# A nanobody against an actinomycete TlpA family disulfide reductase

The nanobody covers a surface of this TlpA family protein disulfide reductase where a loop carrying glycine and cysteine leads into a helix, next to a second helix bearing aromatic and acidic side chains. All structures and outcomes here come from a structure prediction model, and real binding may differ.

Target: MTSIDGQQISLPAAGKPTAVFFFSVGCGECVGGVRSLGEAAASAEDNGTDAQFLAVDMDPREPKETIEGFMEYVEAEHVPAAIDEGAVLSQRFDVAALSTLIIVDADGKVTFRATDPAADTIVAELEKAGA

Starting nanobody: DVQLQESGGGSVQAGGSLTLSCTASGLTGSIILMGWYRQAPGKERELIATIFSGGLTKYKDSVQGRFIITRDNTGDNTKSTVTLQMNRLKPEDTAVYYCNTVLYGSIYYTWGQGTRVTVSS

Numbering is sequential along each chain, without an antibody scheme. The nanobody's CDR3 runs along target Gly26 to Glu29, CDR2 faces target Gly69 to Tyr73, and CDR1 reaches between them. Every mutation is in the nanobody, and each design is built from and compared with the working design, the best so far.

## Design 1

Gly105Tyr and Tyr109Met alter CDR3, where Gly105 grazes target Gly28 and Glu29, and Tyr109 lies against target Gly26 and hydrogen-bonds to Glu62. The design ranks far lower, with no reliable pose. Methionine cannot replace the hydroxyl's bond, and a ring at 105 may crowd the target backbone.

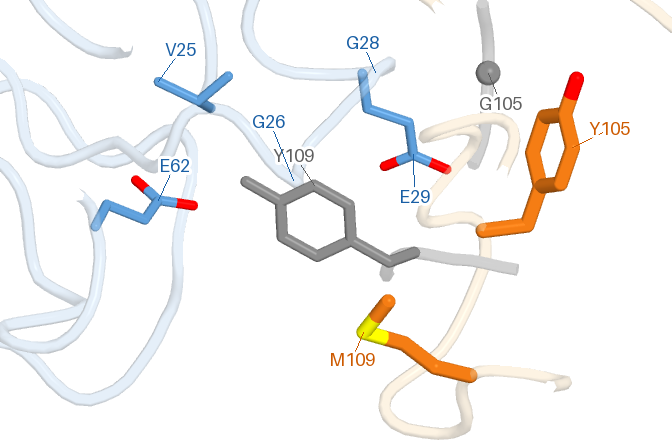
Tyr109Met and Gly105Tyr overlaid on the earlier pose near target Gly26, Gly28 and Glu62, with old side chains gray, new ones orange and target residues blue. Here and below, any dashes link polar atoms that lie close in one sampled model; the text counts only contacts that most of the models share.

## Design 2

Gly105Tyr returns with Tyr109Arg and, in CDR2, Leu56Lys, replacing a leucine that rests on target Gly69 and Glu72. This is predicted to impair binding greatly, and placement becomes uncertain. The positive charges could suit nearby glutamates, so the shared changes at 105 and 109 are plausible culprits.

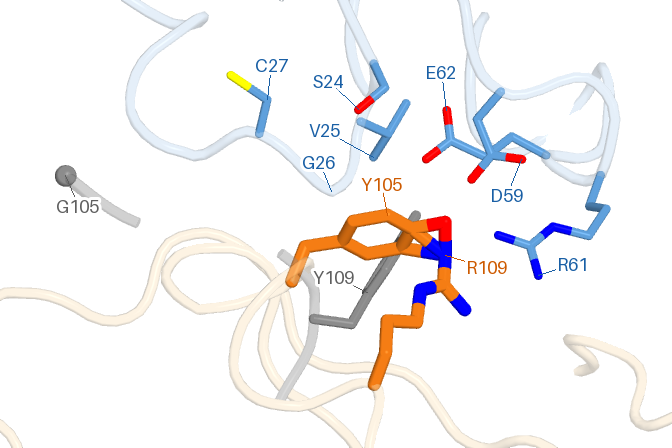
Gly105Tyr and Tyr109Arg overlaid on the earlier pose near target Gly26 and Glu62.

## Design 3

Leu56His and Tyr109Lys revisit those contacts, while Tyr108Asn changes a residue whose backbone bonds to target Gly26. The result is far inferior by the score and has no dependable pose. Gly105 is intact here, which adds suspicion to the loss of Tyr109.

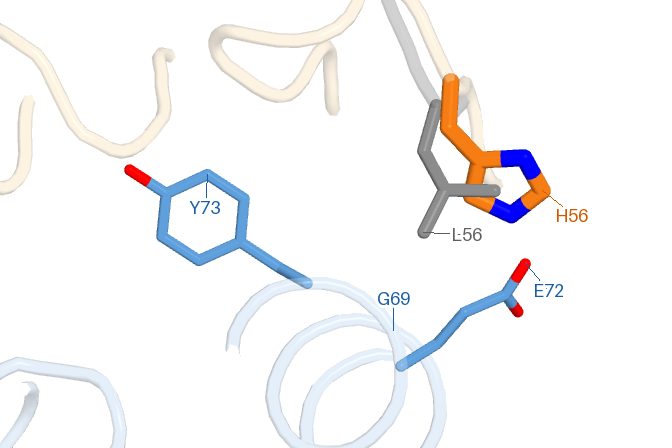
Leu56His overlaid on the earlier pose near target Gly69, Glu72 and Tyr73.

## Design 4

Tyr104Glu and Tyr108Glu make CDR3 more acidic. Tyr104 touches target Val31, and Tyr108 holds target Gly26 through its backbone. The pair ranks higher and enters the working design. Glu104 hydrogen-bonds to target Tyr73, which loses its bond to nanobody Ser53, while Glu108 keeps the backbone bond. The carboxylate may be a better partner for the Tyr73 hydroxyl, though neither mutation is tested alone.

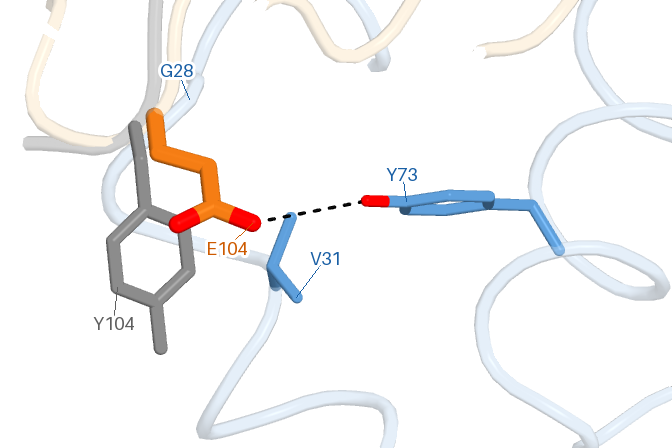
Tyr104Glu beside target Gly28, Val31 and Tyr73.

## Design 5

Ile32His changes the CDR1 residue nestled against target Gly28, Val31 and Tyr73, and Leu56Pro removes the leucine facing target Gly69 and Glu72. The design ranks far lower and cannot be placed with confidence. Histidine may be too polar for this greasy patch, and proline may distort CDR2.

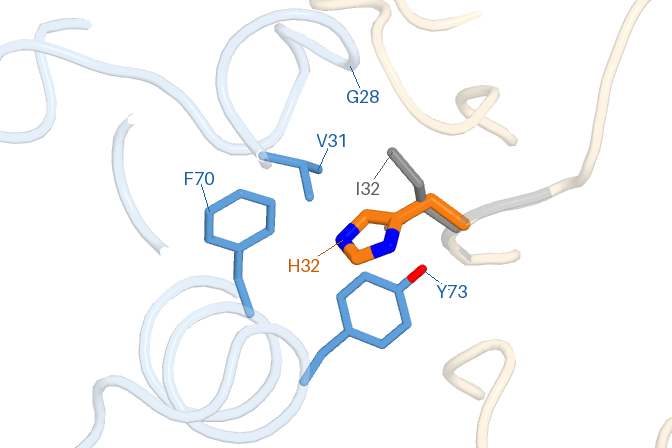
Ile32His overlaid on the earlier pose among target Val31, Phe70 and Tyr73.

## Design 6

Glu104Val and Tyr109Val replace the hydrogen-bond partners of target Tyr73 and Glu62, respectively. The model predicts greatly impaired binding and settles on no pose. Valine's side chain can make neither bond, which probably loosens CDR3 at two points.

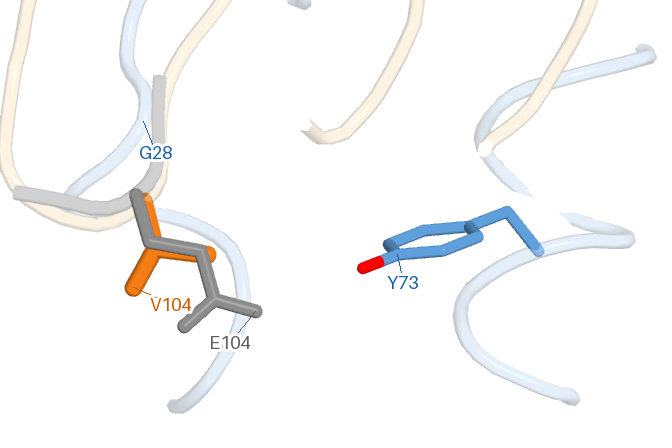
Glu104Val overlaid on the earlier pose near target Gly28 and Tyr73.

## Design 7

Ile32Phe enlarges the residue beside target Val31, Ser53Thr alters one that now only brushes target Tyr73, and Tyr109Lys replaces the partner of target Glu62. The combination is far inferior by the score. Phe32 reaches target Phe70, but Lys109 misses Glu62, nanobody Glu108 loses its backbone bond to target Gly26, and nanobody Asp61 approaches the like-charged target Glu65. Weaker CDR3 anchoring probably outweighs the aromatic contact.

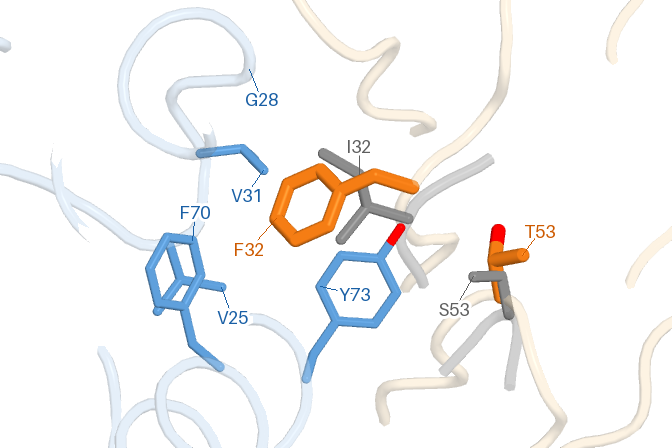
Ile32Phe and Ser53Thr near target Val31, Phe70 and Tyr73.

## Design 8

Ile32Met changes the same hydrophobic contact, alongside Leu33Arg and Ser53Ala at residues that skim target Val25 and Tyr73, respectively. This design ranks far lower. Met32 meets target Val31, Phe70 and Tyr73, Arg33 bonds to the Val25 backbone, and Ala53 touches Tyr73. However, nanobody Tyr109 loses target Glu62, suggesting that the new contacts come with an unfavorable shift.

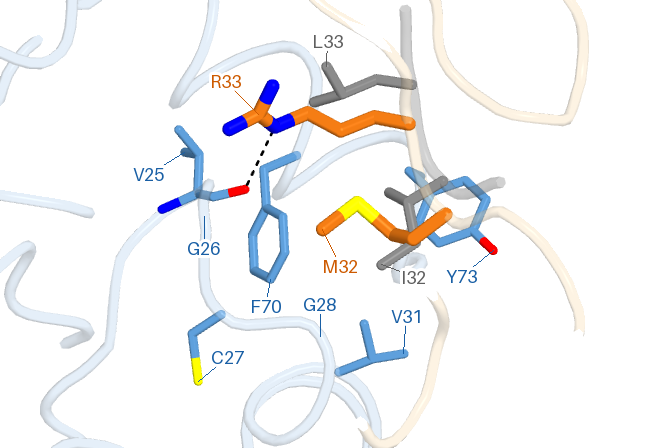
Ile32Met and Leu33Arg near target Val25, Val31 and Phe70.

## Design 9

Gly54Thr adds a side chain where there is no steady contact, Leu56Arg replaces the leucine on target Gly69 and Glu72, and Leu103Val trims a residue grazing target Gly28. Together they are predicted to improve binding, and all three are carried forward. Thr54 rests on target Tyr73, Arg56 forms salt bridges with target Glu72 and Glu77, and Val103 stays peripheral. Matching this acidic patch with a long, positive side chain is a likely, though unisolated, contributor.

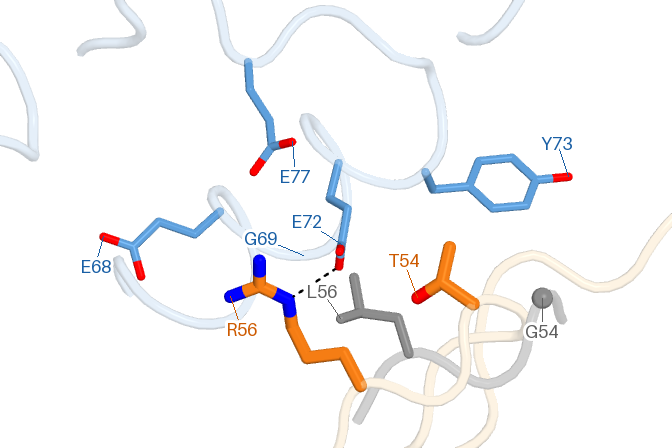
Leu56Arg and Gly54Thr beside target Glu72, Tyr73 and Glu77.

## Design 10

Ile32Arg and Val102Asn make two hydrophobic residues polar. Ile32 now sits against target Val31, Phe70 and Tyr73, and Val102 against target Val25 and Gly26. The design is far inferior by the score, without a trustworthy pose. Burying arginine's charge among nonpolar groups is probably costly.

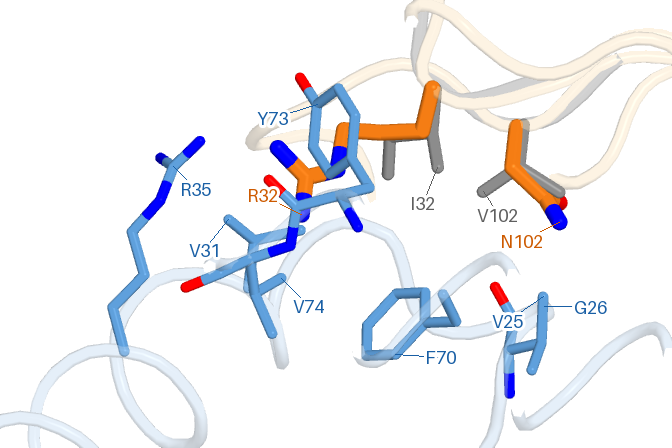
Ile32Arg and Val102Asn overlaid on the earlier pose near target Val25, Val31 and Phe70.

## Design 11

Ser30Leu and Ser53Gln enlarge two serines at the fringe of target Tyr73. The pair ranks lower. Leu30 remains marginal, Gln53 leans on Tyr73, and nanobody Arg56 gains a salt bridge to target Glu68. These contacts do not explain the decline.

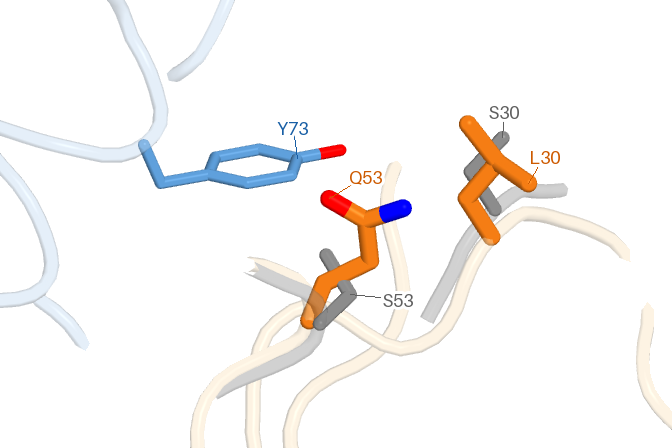
Ser53Gln and Ser30Leu around target Tyr73.

## Design 12

Lys58Ala shortens a residue touching target Glu65, Val102Pro alters the contact with target Val25 and Gly26, and Gly105Glu replaces a glycine now backbone-bonded to target Gly28. A large impairment of binding is predicted. Ala58 touches target Glu65 and Thr66, but Pro102 retains only Gly26 and Glu105 makes no steady contact. Despite new salt bridges elsewhere, nanobody Glu108 and Tyr109 lose their hydrogen bonds, suggesting that CDR3 no longer fits the target loop.

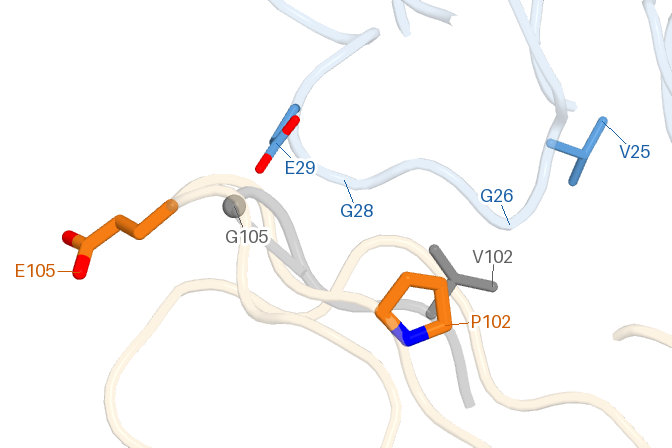
Val102Pro and Gly105Glu near target Val25, Gly26 and Gly28.

## Design 13

Thr54Lys and Arg56Tyr move the positive charge within CDR2, where Thr54 touches target Tyr73 and Arg56 pairs with target Glu72 and Glu77. The design ranks far lower. Lys54 touches Glu72 without a salt bridge, Tyr56 hardly reaches it, and nanobody Phe52 loses target Thr66 and Phe70. The charge apparently needs the right position to pay off.

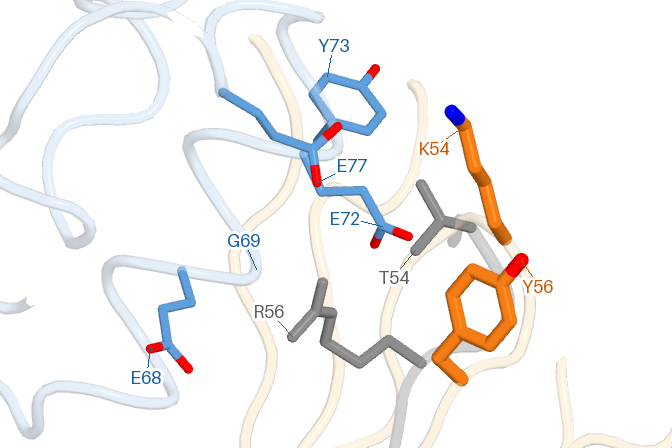
Arg56Tyr and Thr54Lys beside target Glu72, Tyr73 and Glu77.

## Design 14

Ser30Thr and Leu33Pro change CDR1 residues with only glancing contacts, Ser30 with target Tyr73 and Leu33 with target Val25 and Thr66. The result is far inferior by the score, and its pose is unresolved. Proline may disturb the backbone that positions neighboring Ile32.

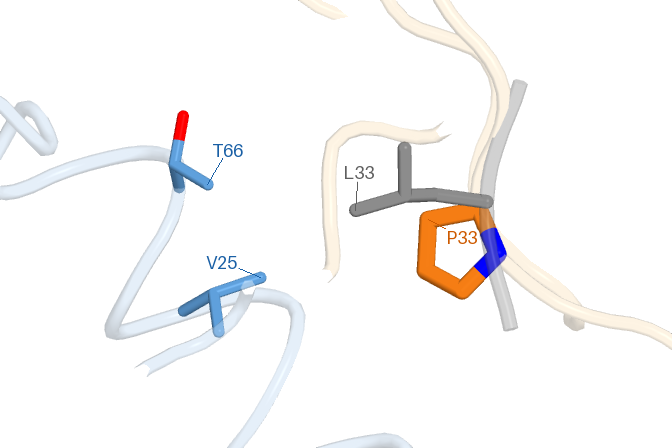
Leu33Pro overlaid on the earlier pose near target Val25 and Thr66.

## Design 15

Ser30Gly removes the side chain skimming target Tyr73, and Ser106Leu enlarges a residue backbone-bonded to target Gly28 and Glu29. This ranks far lower. Leu106 keeps both bonds and Gly30 stays marginal, while nanobody Phe52 loses target Phe70. The contacts leave so large a drop unexplained.

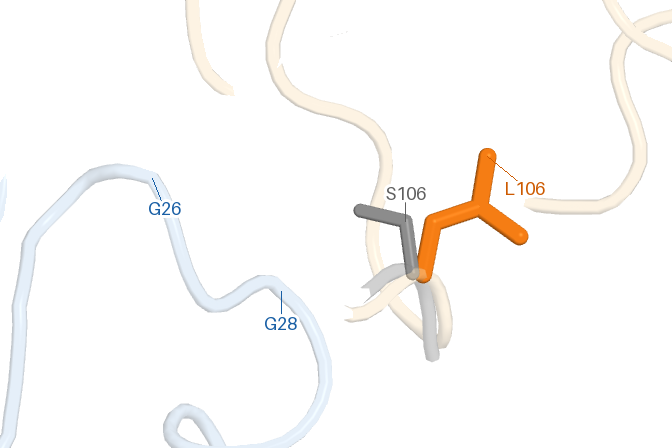
Ser106Leu near target Gly26 and Gly28.

## Design 16

Ile32Trp, Leu33Phe and Val102Trp put aromatic rings in place of residues facing the target's Val31 patch, Thr66 and Val25. The mutations are predicted to impair binding severely, and no convincing pose emerges. The added bulk probably exceeds the available space.

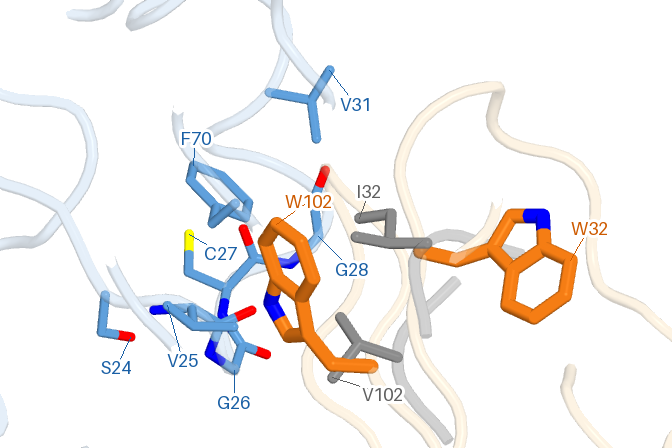
Val102Trp and Ile32Trp overlaid on the earlier pose near target Val25, Val31 and Phe70.

## Design 17

Val102Thr adds a hydroxyl beside target Val25 and Gly26, and Ile107Phe enlarges the residue resting on target Glu29. The design ranks about level, so the working design stands. Thr102 bonds to the Val25 backbone and Phe107 keeps the Glu29 contact. CDR1 gains contacts while Phe52 and Thr54 in CDR2 lose some, and these changes may cancel.

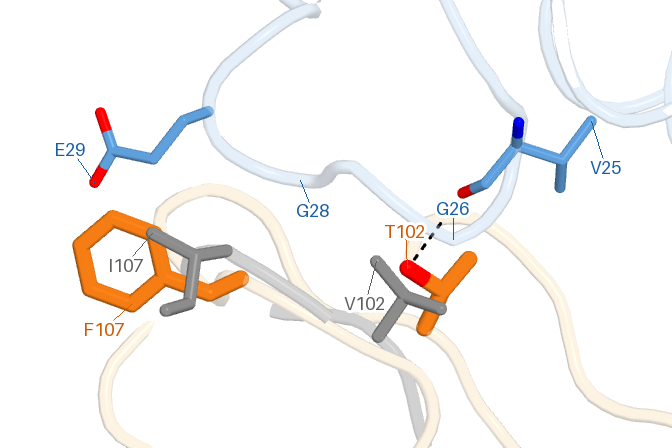
Val102Thr and Ile107Phe near target Val25, Gly26 and Glu29.

## Design 18

Lys58His changes the residue against target Glu65, and Glu108Gly strips the side chain from one backbone-bonded to target Gly26. The pair is superior by the score and is kept. Both contacts persist, so they do not explain the gain, although shedding a negative charge near an acidic target may help.

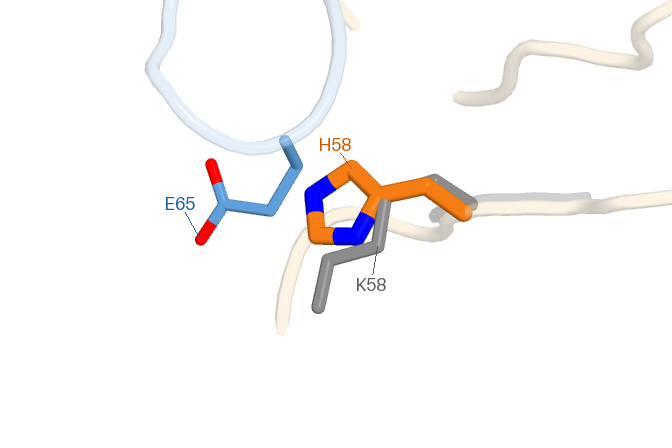
Lys58His beside target Glu65.

## What the predictions favor

Design 18 is the best overall and ranks far above the start, with a confidently predicted interface. It carries Gly54Thr, Leu56Arg, Lys58His, Leu103Val, Tyr104Glu and Tyr108Gly.

Final nanobody: DVQLQESGGGSVQAGGSLTLSCTASGLTGSIILMGWYRQAPGKERELIATIFSTGRTHYKDSVQGRFIITRDNTGDNTKSTVTLQMNRLKPEDTAVYYCNTVVEGSIGYTWGQGTRVTVSS

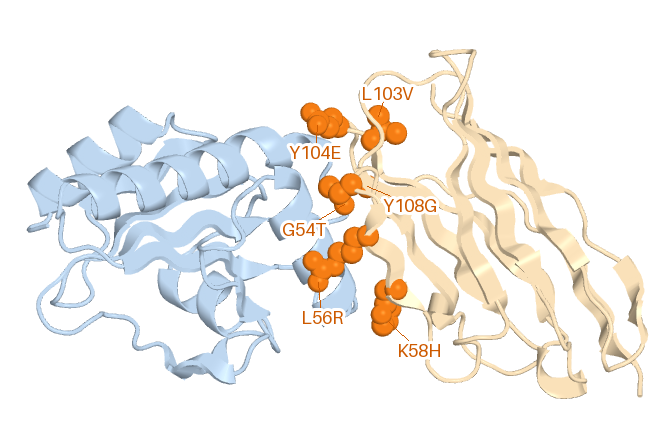
The final complex, with the target pale blue, the nanobody pale orange and side chains that differ from the start as orange spheres.

Because mutations always come in groups, preferences at single positions are inferences. The predictions favor a CDR3 whose backbone at 105, 106 and 108 bonds to target Gly26, Gly28 and Glu29, with glycine kept at 105 and no side chain needed at 108. Tyr109 supplies a hydroxyl to target Glu62, and every design replacing it ranks far lower. Glu104 bonds to target Tyr73 and, in the final model, pairs with target Arg35.

The target's hydrophobic patch of Val31, Phe70 and Tyr73 favors compact, nonpolar Ile32, with Phe52 alongside on target Thr66, Gly69 and Phe70. Its acidic edge favors Arg56, which bridges target Glu68, Glu72 and Glu77, supported by Thr54 hydrogen-bonding to Glu72. Position 102 suits a small branched residue such as valine or threonine.

The predictions argue against bulk or charge at 32 and 105, large rings at 102, prolines in the contacting loops, and extra contacts gained at the expense of CDR3's hydrogen bonds.